Side-chain changes in a minibinder against a bacterial DUF3263 domain-containing protein

Target sequence: MLATGAVGRDDRGVSLTERDRAILDFERSWWTLDVPKEGLINERFELSVTRYYQLLAELLESPDAFEYDPLVVRRLRRQRDRRRRARFEAPVREEDGRS

Starting binder: SEAEELFEELEDLPEEIFGEIFKALKRLKAAGDEEGLRELEEKLKKMKEKAKKLKKEIMEKSEDEAMKEIAKKIAEQFFKVVDKLIKKIKQ

The two are predicted to dock like this:
Amino acid sequence: MLATGAVGRDDRGVSLTERDRAILDFERSWWTLDVPKEGLINERFELSVTRYYQLLAELLESPDAFEYDPLVVRRLRRQRDRRRRARFEAPVREEDGRS
Amino acid sequence: SEAEELFEELEDLPEEIFGEIFKALKRLKAAGDEEGLRELEEKLKKMKEKAKKLKKEIMEKSEDEAMKEIAKKIAEQFFKVVDKLIKKIKQ
């Protein structure tokens, strides 16, 4: 059956490659392996940490990535926004009365 | 929604905690810093309790069965990693 229909990819900059999918799967579960993320990045993808995060940043803007795993993409976008906000203003992690 | 905010908080715990803790544990053990290790263990226990509370509230407040199932999986994996780290601290 076609229940696992990862449709074909078009390697023209916006399509998901197999590596793109593996990056998203890794972002979902890397912490369950109880080792530092950066070492796993080098071992699994043969990418520098800098290059890995460049690819990830591009993936977060991809409609194909969002279609593949919307939960991971939403979480990663939220974490990016939170990190940007924390750097810009005082670190306010806890709500002080928001409904 | 309230359930969505709780779910996001649970989703964020692993990266926030484990990204720093794996390195911290290694450093504290190498230095023989028993006080730092005790503080790390207490932090891990508090985070485990936080994950338990988040899971419980999500189960009580969410009407989304997929969200609840994912929350259970995240919490179970989180507990496993925390317990493993506490064992390493005591070893």
């Amino acid at each position: 059956m076609l229940a696992t229909g990862a449709v074909g990819r078009d390697d023209r900059g916006v399509s998901l490659t197999e590596r793109d999918r593996a990056i998203l799967d890794f972002e979902r579960s890397w912490w369950t392996l109880d080792v530092p993320k950066e070492g796993l990045i080098n071992e699994r993808f043969e990418l520098s940490v800098t290059r890995y995060y460049q690819l990830l940043a591009e993936l977060l803007e991809s409609p194909d990535a969002f279609e593949y795993d919307p939960l991971v993409v939403r979480r990663l976008r939220r974490q990016r926004d939170r990190r940007r906000r924390a750097r810009f203003e005082a670190p306010v992690r806890e709500e002080d009365g928001r409904s | 929604s309230e359930a969505e905010e709780l779910f996001e908080e649970l989703e964020d715990l692993p990266e926030e905690i484990f990204g720093e803790i794996f390195k911290a544990l290694k450093r504290l053990k190498a230095a023989g810093d028993e006080e730092g290790l005790r503080e790390l263990e207490e932090k891990l226990k508090k985070m485990k309790e936080k994950a338990k509370k988040l899971k419980k509230e999500i189960m009580e407040k969410s009407e989304d069965e997929a969200m609840k199932e994912i929350a259970k999986k995240i919490a179970e994996q989180f507990f496993k990693v925390v317990d493993k780290l506490i064992k390493k601290i005591k070893q």

The site had two main parts. Target W30, W31 and T32, with the adjoining D34–P36 loop, formed a largely hydrophobic patch that met binder P14, F18 and F22 on helix 1 and Q77, F78 and V81 on helix 3. At its edge, binder K84 and K88 paired with target D34. The other part was basic, with target R75, R78 and R82 facing binder E8, E11, D12 and E15. All structures and binding effects described here were computed, not measured.

Each step was made on the best design so far, which I call the reference. With E15D and Q77K, the first step, the binder was predicted to grip the target better. Binder E15 had formed a salt bridge with target R75 but sat close to the like-charged target E27. The shorter aspartate kept the bridge, avoided E27 and hydrogen-bonded to target W30 and Q79. Binder K77 lay against target W31 and T32, as the glutamine had. Elsewhere, binder I70 reached target L71, and binder K88 bonded to the backbone of target D34. Reduced repulsion may have helped, but neither change was tested alone. Both were kept.

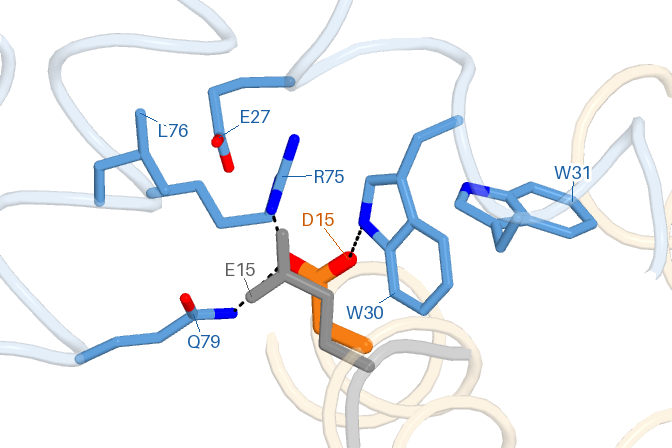
E15D near target E27, W30, R75 and Q79, with the old side chain gray, the new one orange and target residues blue. Throughout, dashed lines are the polar contacts of just the one model drawn; the text goes by what most predictions agree on, which may be fewer bonds.

G19N, on helix 1, improved predicted binding. Glycine had only grazed target W30. Asparagine rested against target W30 and K37 and hydrogen-bonded to the K37 backbone and to target E38. Filling that space with an amide apparently outweighed the loss of binder K88's backbone bond, and N19 joined the reference.

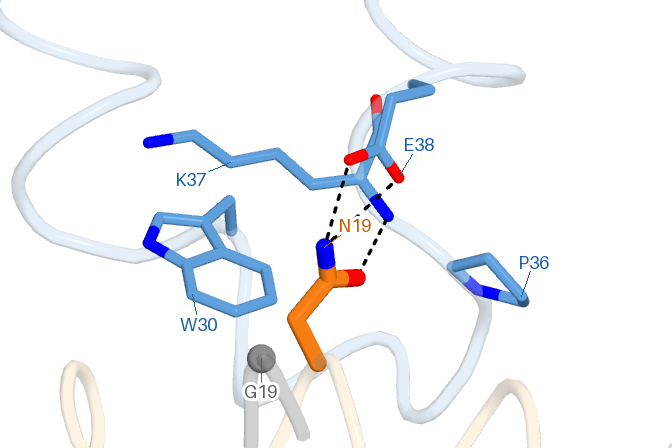
G19N with target W30, P36, K37 and E38.

Following F22V and L28E, both on helix 1, the binder was expected to bind far less tightly. Binder F22 had spanned target W30, W31, D34, V35 and P36, whereas binder L28 had no lasting target contact. The variant could not be placed reliably, leaving no new contacts to inspect, and it was dropped.

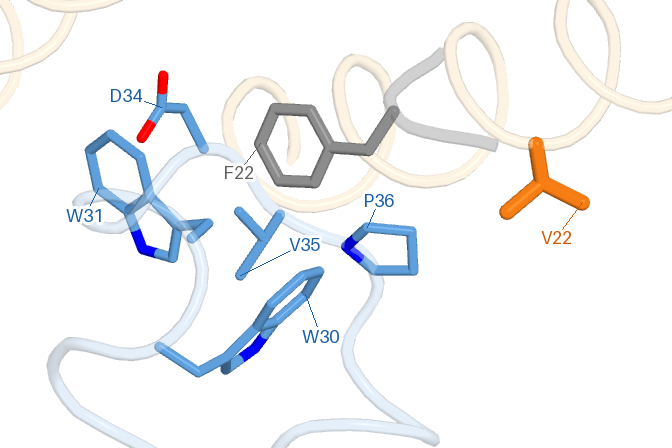
F22V laid onto the earlier pose, with target W30, W31 and D34–P36.

For modelled binding, the combination of F18V, F22V and E39K was very harmful. Binder F18 had leaned on target W31, while binder E39, on helix 2, lay outside the interface. Again no dependable pose emerged. Swapping both rings for small, branched side chains probably hollowed out the hydrophobic contact. The reference stayed.

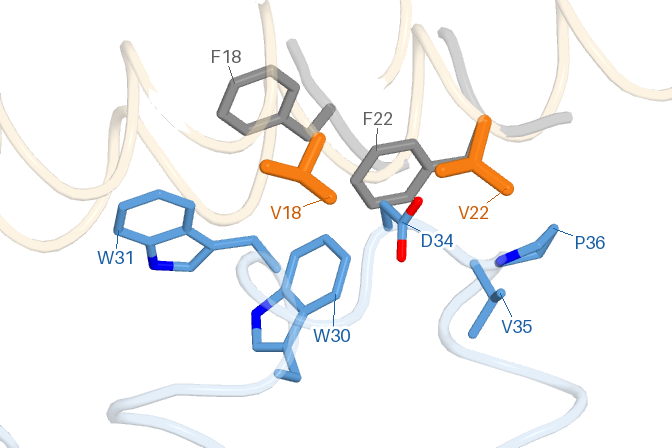
F22V and F18V laid onto the earlier pose, with target W30, W31 and D34–P36.

With F22V alone, the predicted grip was also far worse, and the binder had no settled placement. This change was therefore enough to account for the previous two results, leaving its companions unjudged. Valine presumably could not reach from the target's tryptophans to its loop, and F22 remained.

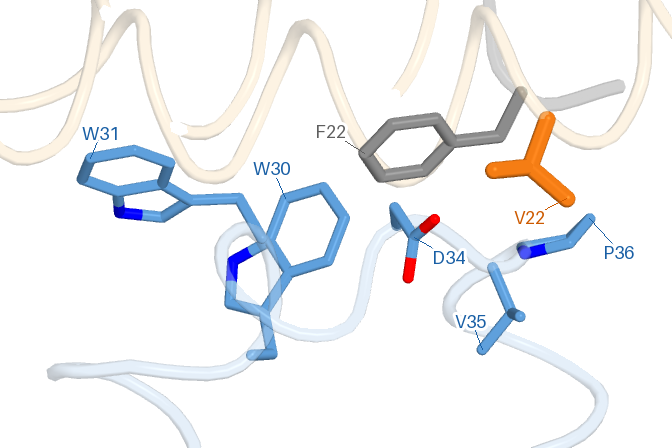
F22V superimposed on the earlier pose, beside target W30, W31 and D34–P36.

L85N, on helix 3, had essentially no effect on computed binding. Leucine had just brushed target D34, and asparagine hydrogen-bonded to it. Such a bond competes with water, which may be why it added so little. The change was not kept.

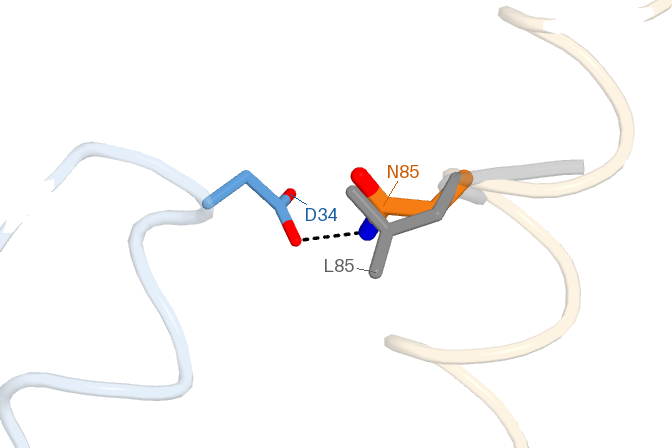
L85N beside target D34.

Following R38K, M47H and K88R, the binder was predicted to bind more tightly. Binder positions 38 and 47, on helix 2, made no consistent target contact before or after. On helix 3, R88 kept the salt bridge to target D34 and added a hydrogen bond to its backbone, as arginine's broad guanidinium group readily can. That was the visible gain, although the helix 2 changes may have contributed. All three entered the reference.

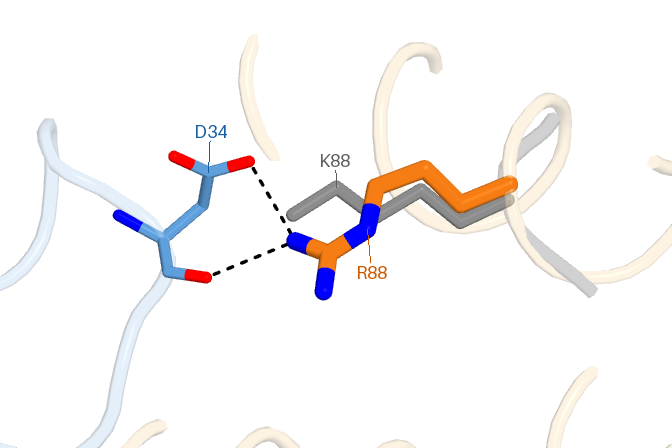
K88R beside target D34.

For predicted binding, N19K, F22T and I70F together were very harmful. Binder K19 lost the asparagine's hydrogen bonds and brought a positive charge near target K37. Binder T22 still touched the target loop but neither tryptophan. Binder F70 met target L71 as isoleucine had, and binder K77 lost contact with target T32. Either helix 1 change could plausibly have done the damage, and the set was discarded.

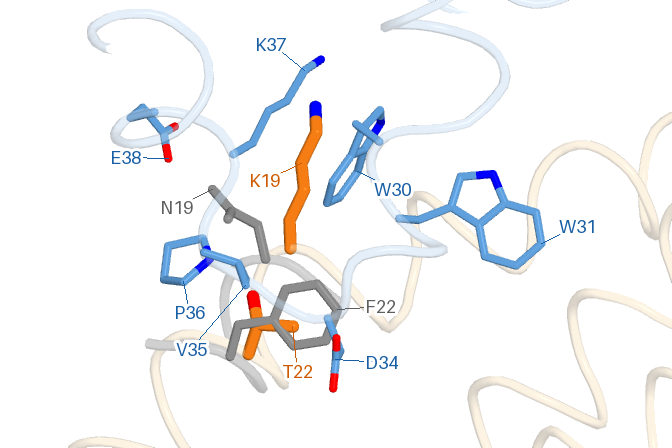
F22T and N19K with target W30, W31 and D34–E38.

With D15I, the modelled grip was about the same. The aspartate's salt bridge and hydrogen bonds gave way to packing against target W30, W31, R75 and Q79. Nonpolar contact seemed able to substitute for polar bonds here, but the reference kept D15.

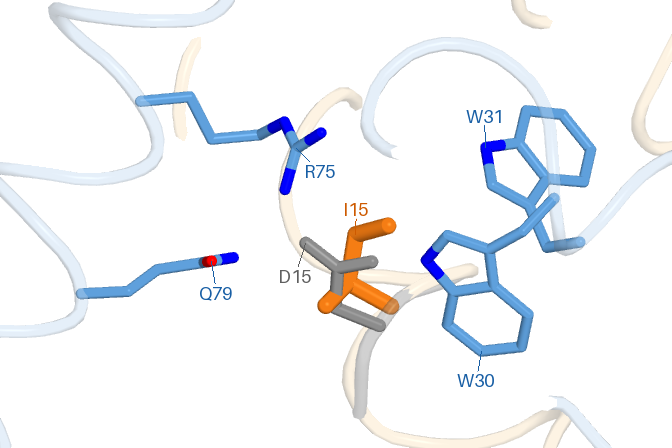
D15I with target W30, W31, R75 and Q79.

K23G, on helix 1, greatly weakened predicted binding. The lysine had lain against target P36 and formed a salt bridge with target E38, while glycine hardly reached P36. Binder N19 also lost its packing on target K37 and its bond to target E38. The lysine thus appeared to support a small network, and glycine may have loosened the helix too. K23 stayed.

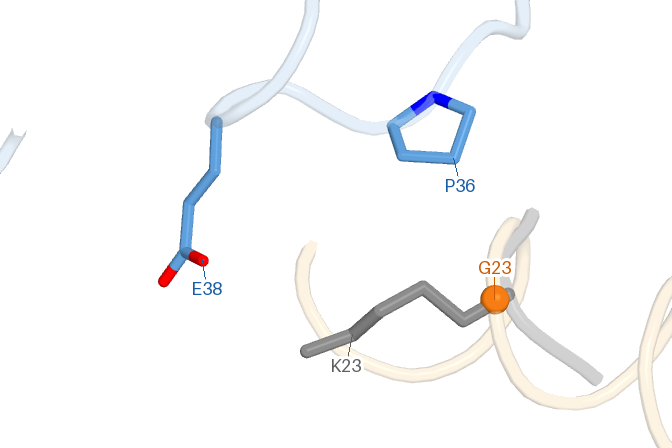
K23G with target P36 and E38.

Following F18W, F22H and I70V, the binder was expected to bind much less tightly. The old residues had covered the target's tryptophans, loop and L71, and no trustworthy pose was found for the new ones. A bulkier ring at 18 or a more polar one at 22 may have fitted poorly, but this step could not separate the causes. Nothing was carried forward.

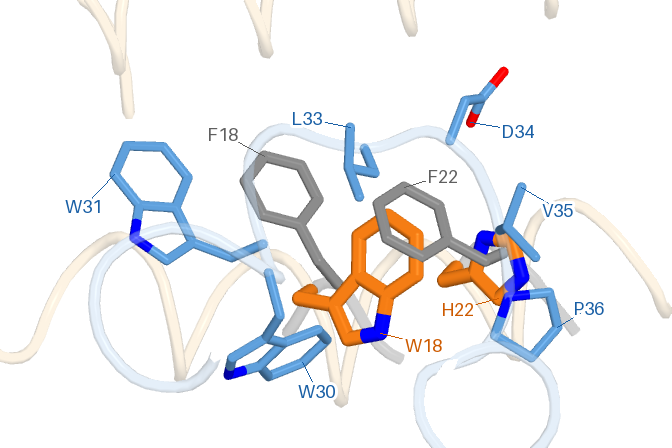
F22H and F18W laid onto the earlier pose, with target W30, W31 and L33–P36.

For computed binding, F18Y alone was very harmful and was not adopted. Phenylalanine had sat against target W31, and adding just a hydroxyl left the binder without a reliable placement. The position may have had no room or bonding partner for that group, though there were no new contacts to confirm this.

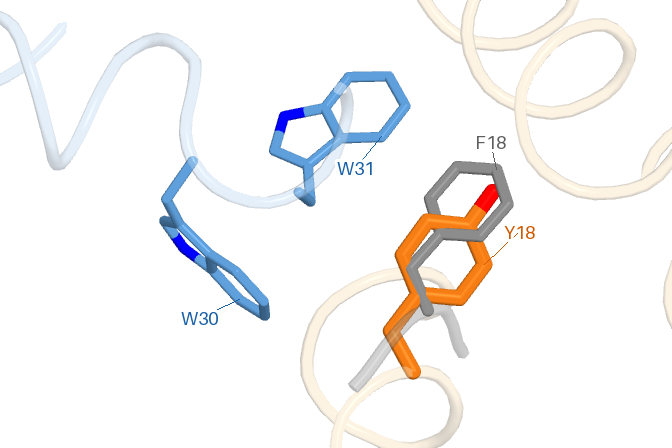
F18Y laid onto the earlier pose, with target W30 and W31.

With E11I and R88H, the binder was predicted to grip far worse. Binder I11 touched target L71 instead of packing against target R75 and pairing with target R78, and binder H88 let go of target D34. Binder D15 gained packing on target R75, but binder D12 lost its bond to target Q79 and binder N19 its packing on target K37. Losing charge pairs in both parts of the site was the likely cost. Both changes were dropped.

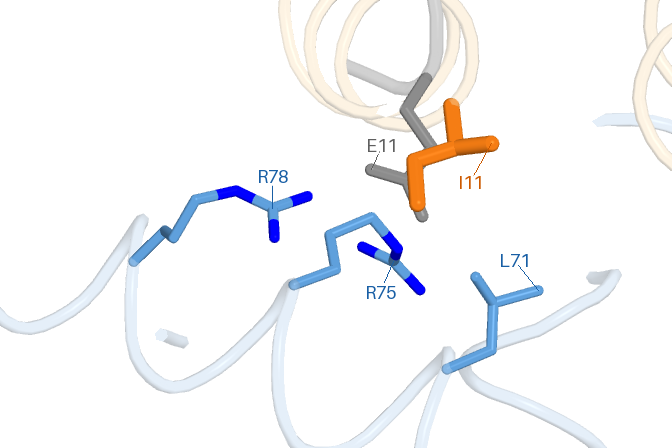
E11I with target L71, R75 and R78.

D15E with N19D weakened modelled binding. Binder E15 still bonded to target W30 and R75 but again approached target E27. Binder D19 kept the bond to the target K37 backbone, yet no longer packed on that residue or bonded to target E38, which also lost its salt bridge with binder K23. Each change put an acid near a target acid, so repulsion was a reasonable explanation. The reference stood.

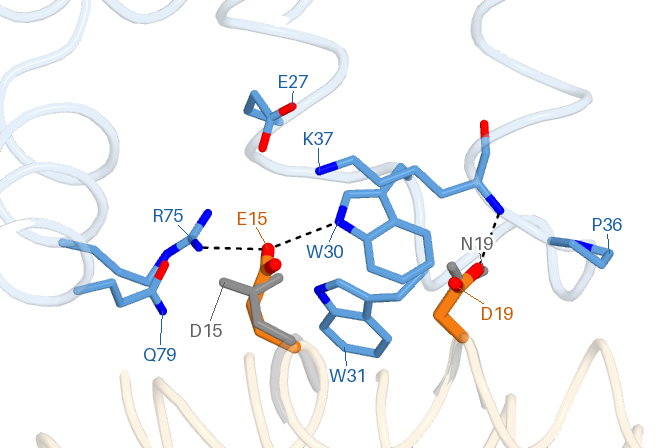
D15E and N19D with target E27, W30, K37 and R75.

Following E11I and F22Y, the binder was expected to bind less tightly. Binder I11 again traded the target arginines for L71. Binder Y22 preserved the ring's contacts and added a hydrogen bond to the target W31 backbone. Binder D15 packed on target R75 but neared target E27, while binder D12 and I70 lost target Q79 and L71, respectively. The contacts pointed more toward E11I, but neither change was isolated, and neither was kept.

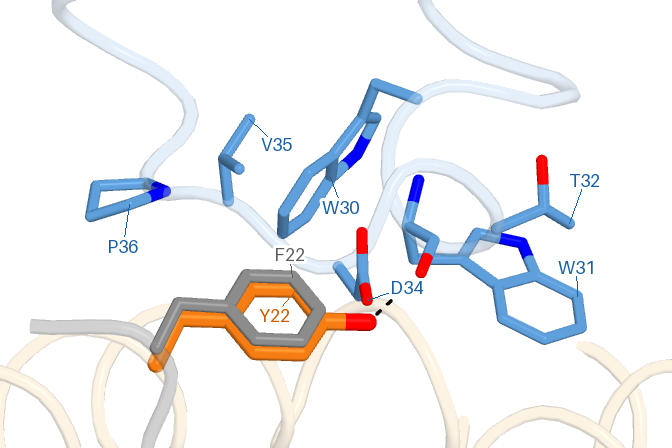
F22Y with target W30, W31, T32 and D34–P36.

For predicted binding, F18L was harmful, though less so than F18Y. Leucine still touched target W31, so the contacts alone did not explain the loss. A flat, nonpolar ring may simply have matched the tryptophan better, and F18 was retained.

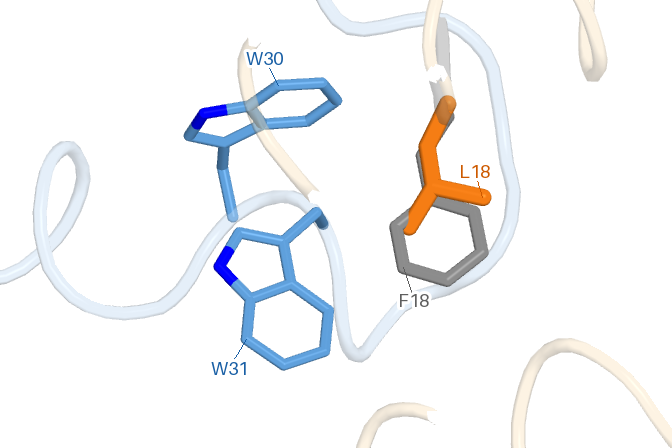
F18L with target W30 and W31.

The best design overall carried E15D, G19N, R38K, M47H, Q77K and K88R. It had a confidently modelled interface and was predicted to bind far better than the start.

Final binder: SEAEELFEELEDLPDEIFNEIFKALKRLKAAGDEEGLKELEEKLKKHKEKAKKLKKEIMEKSEDEAMKEIAKKIAEKFFKVVDKLIKRIKQ

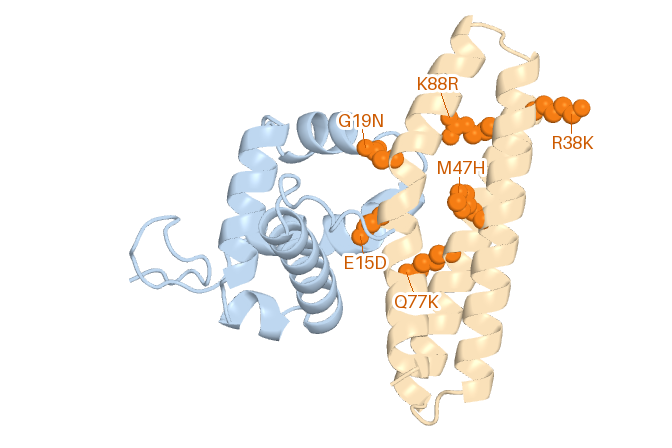
The whole final complex, with the target pale blue, the binder pale orange and side chains that differ from the start as orange spheres.

For this target, the predictions favored a hydrophobic center, with phenylalanine at binder 18 against target W31 and another at binder 22 spanning the target's tryptophans and loop. Binder P14, K77, F78 and V81 completed the packing around target W31. Beside the loop, they favored a neutral amide at binder 19 and a lysine at 23 for target E38, and long basic side chains at binder 84 and 88 for target D34. The best design kept acids at binder 8, 11 and 12 opposite the target arginines, although 8 and 12, like 84, were never varied. Binder 15 accepted either aspartate or isoleucine.

The predictions disfavored valine at binder 22, tyrosine or leucine at 18, and glycine at 23. On the weaker evidence of combined changes, they also argued against giving up the salt bridges at binder 11 and 88 or placing like charges near target E27, K37 or E38.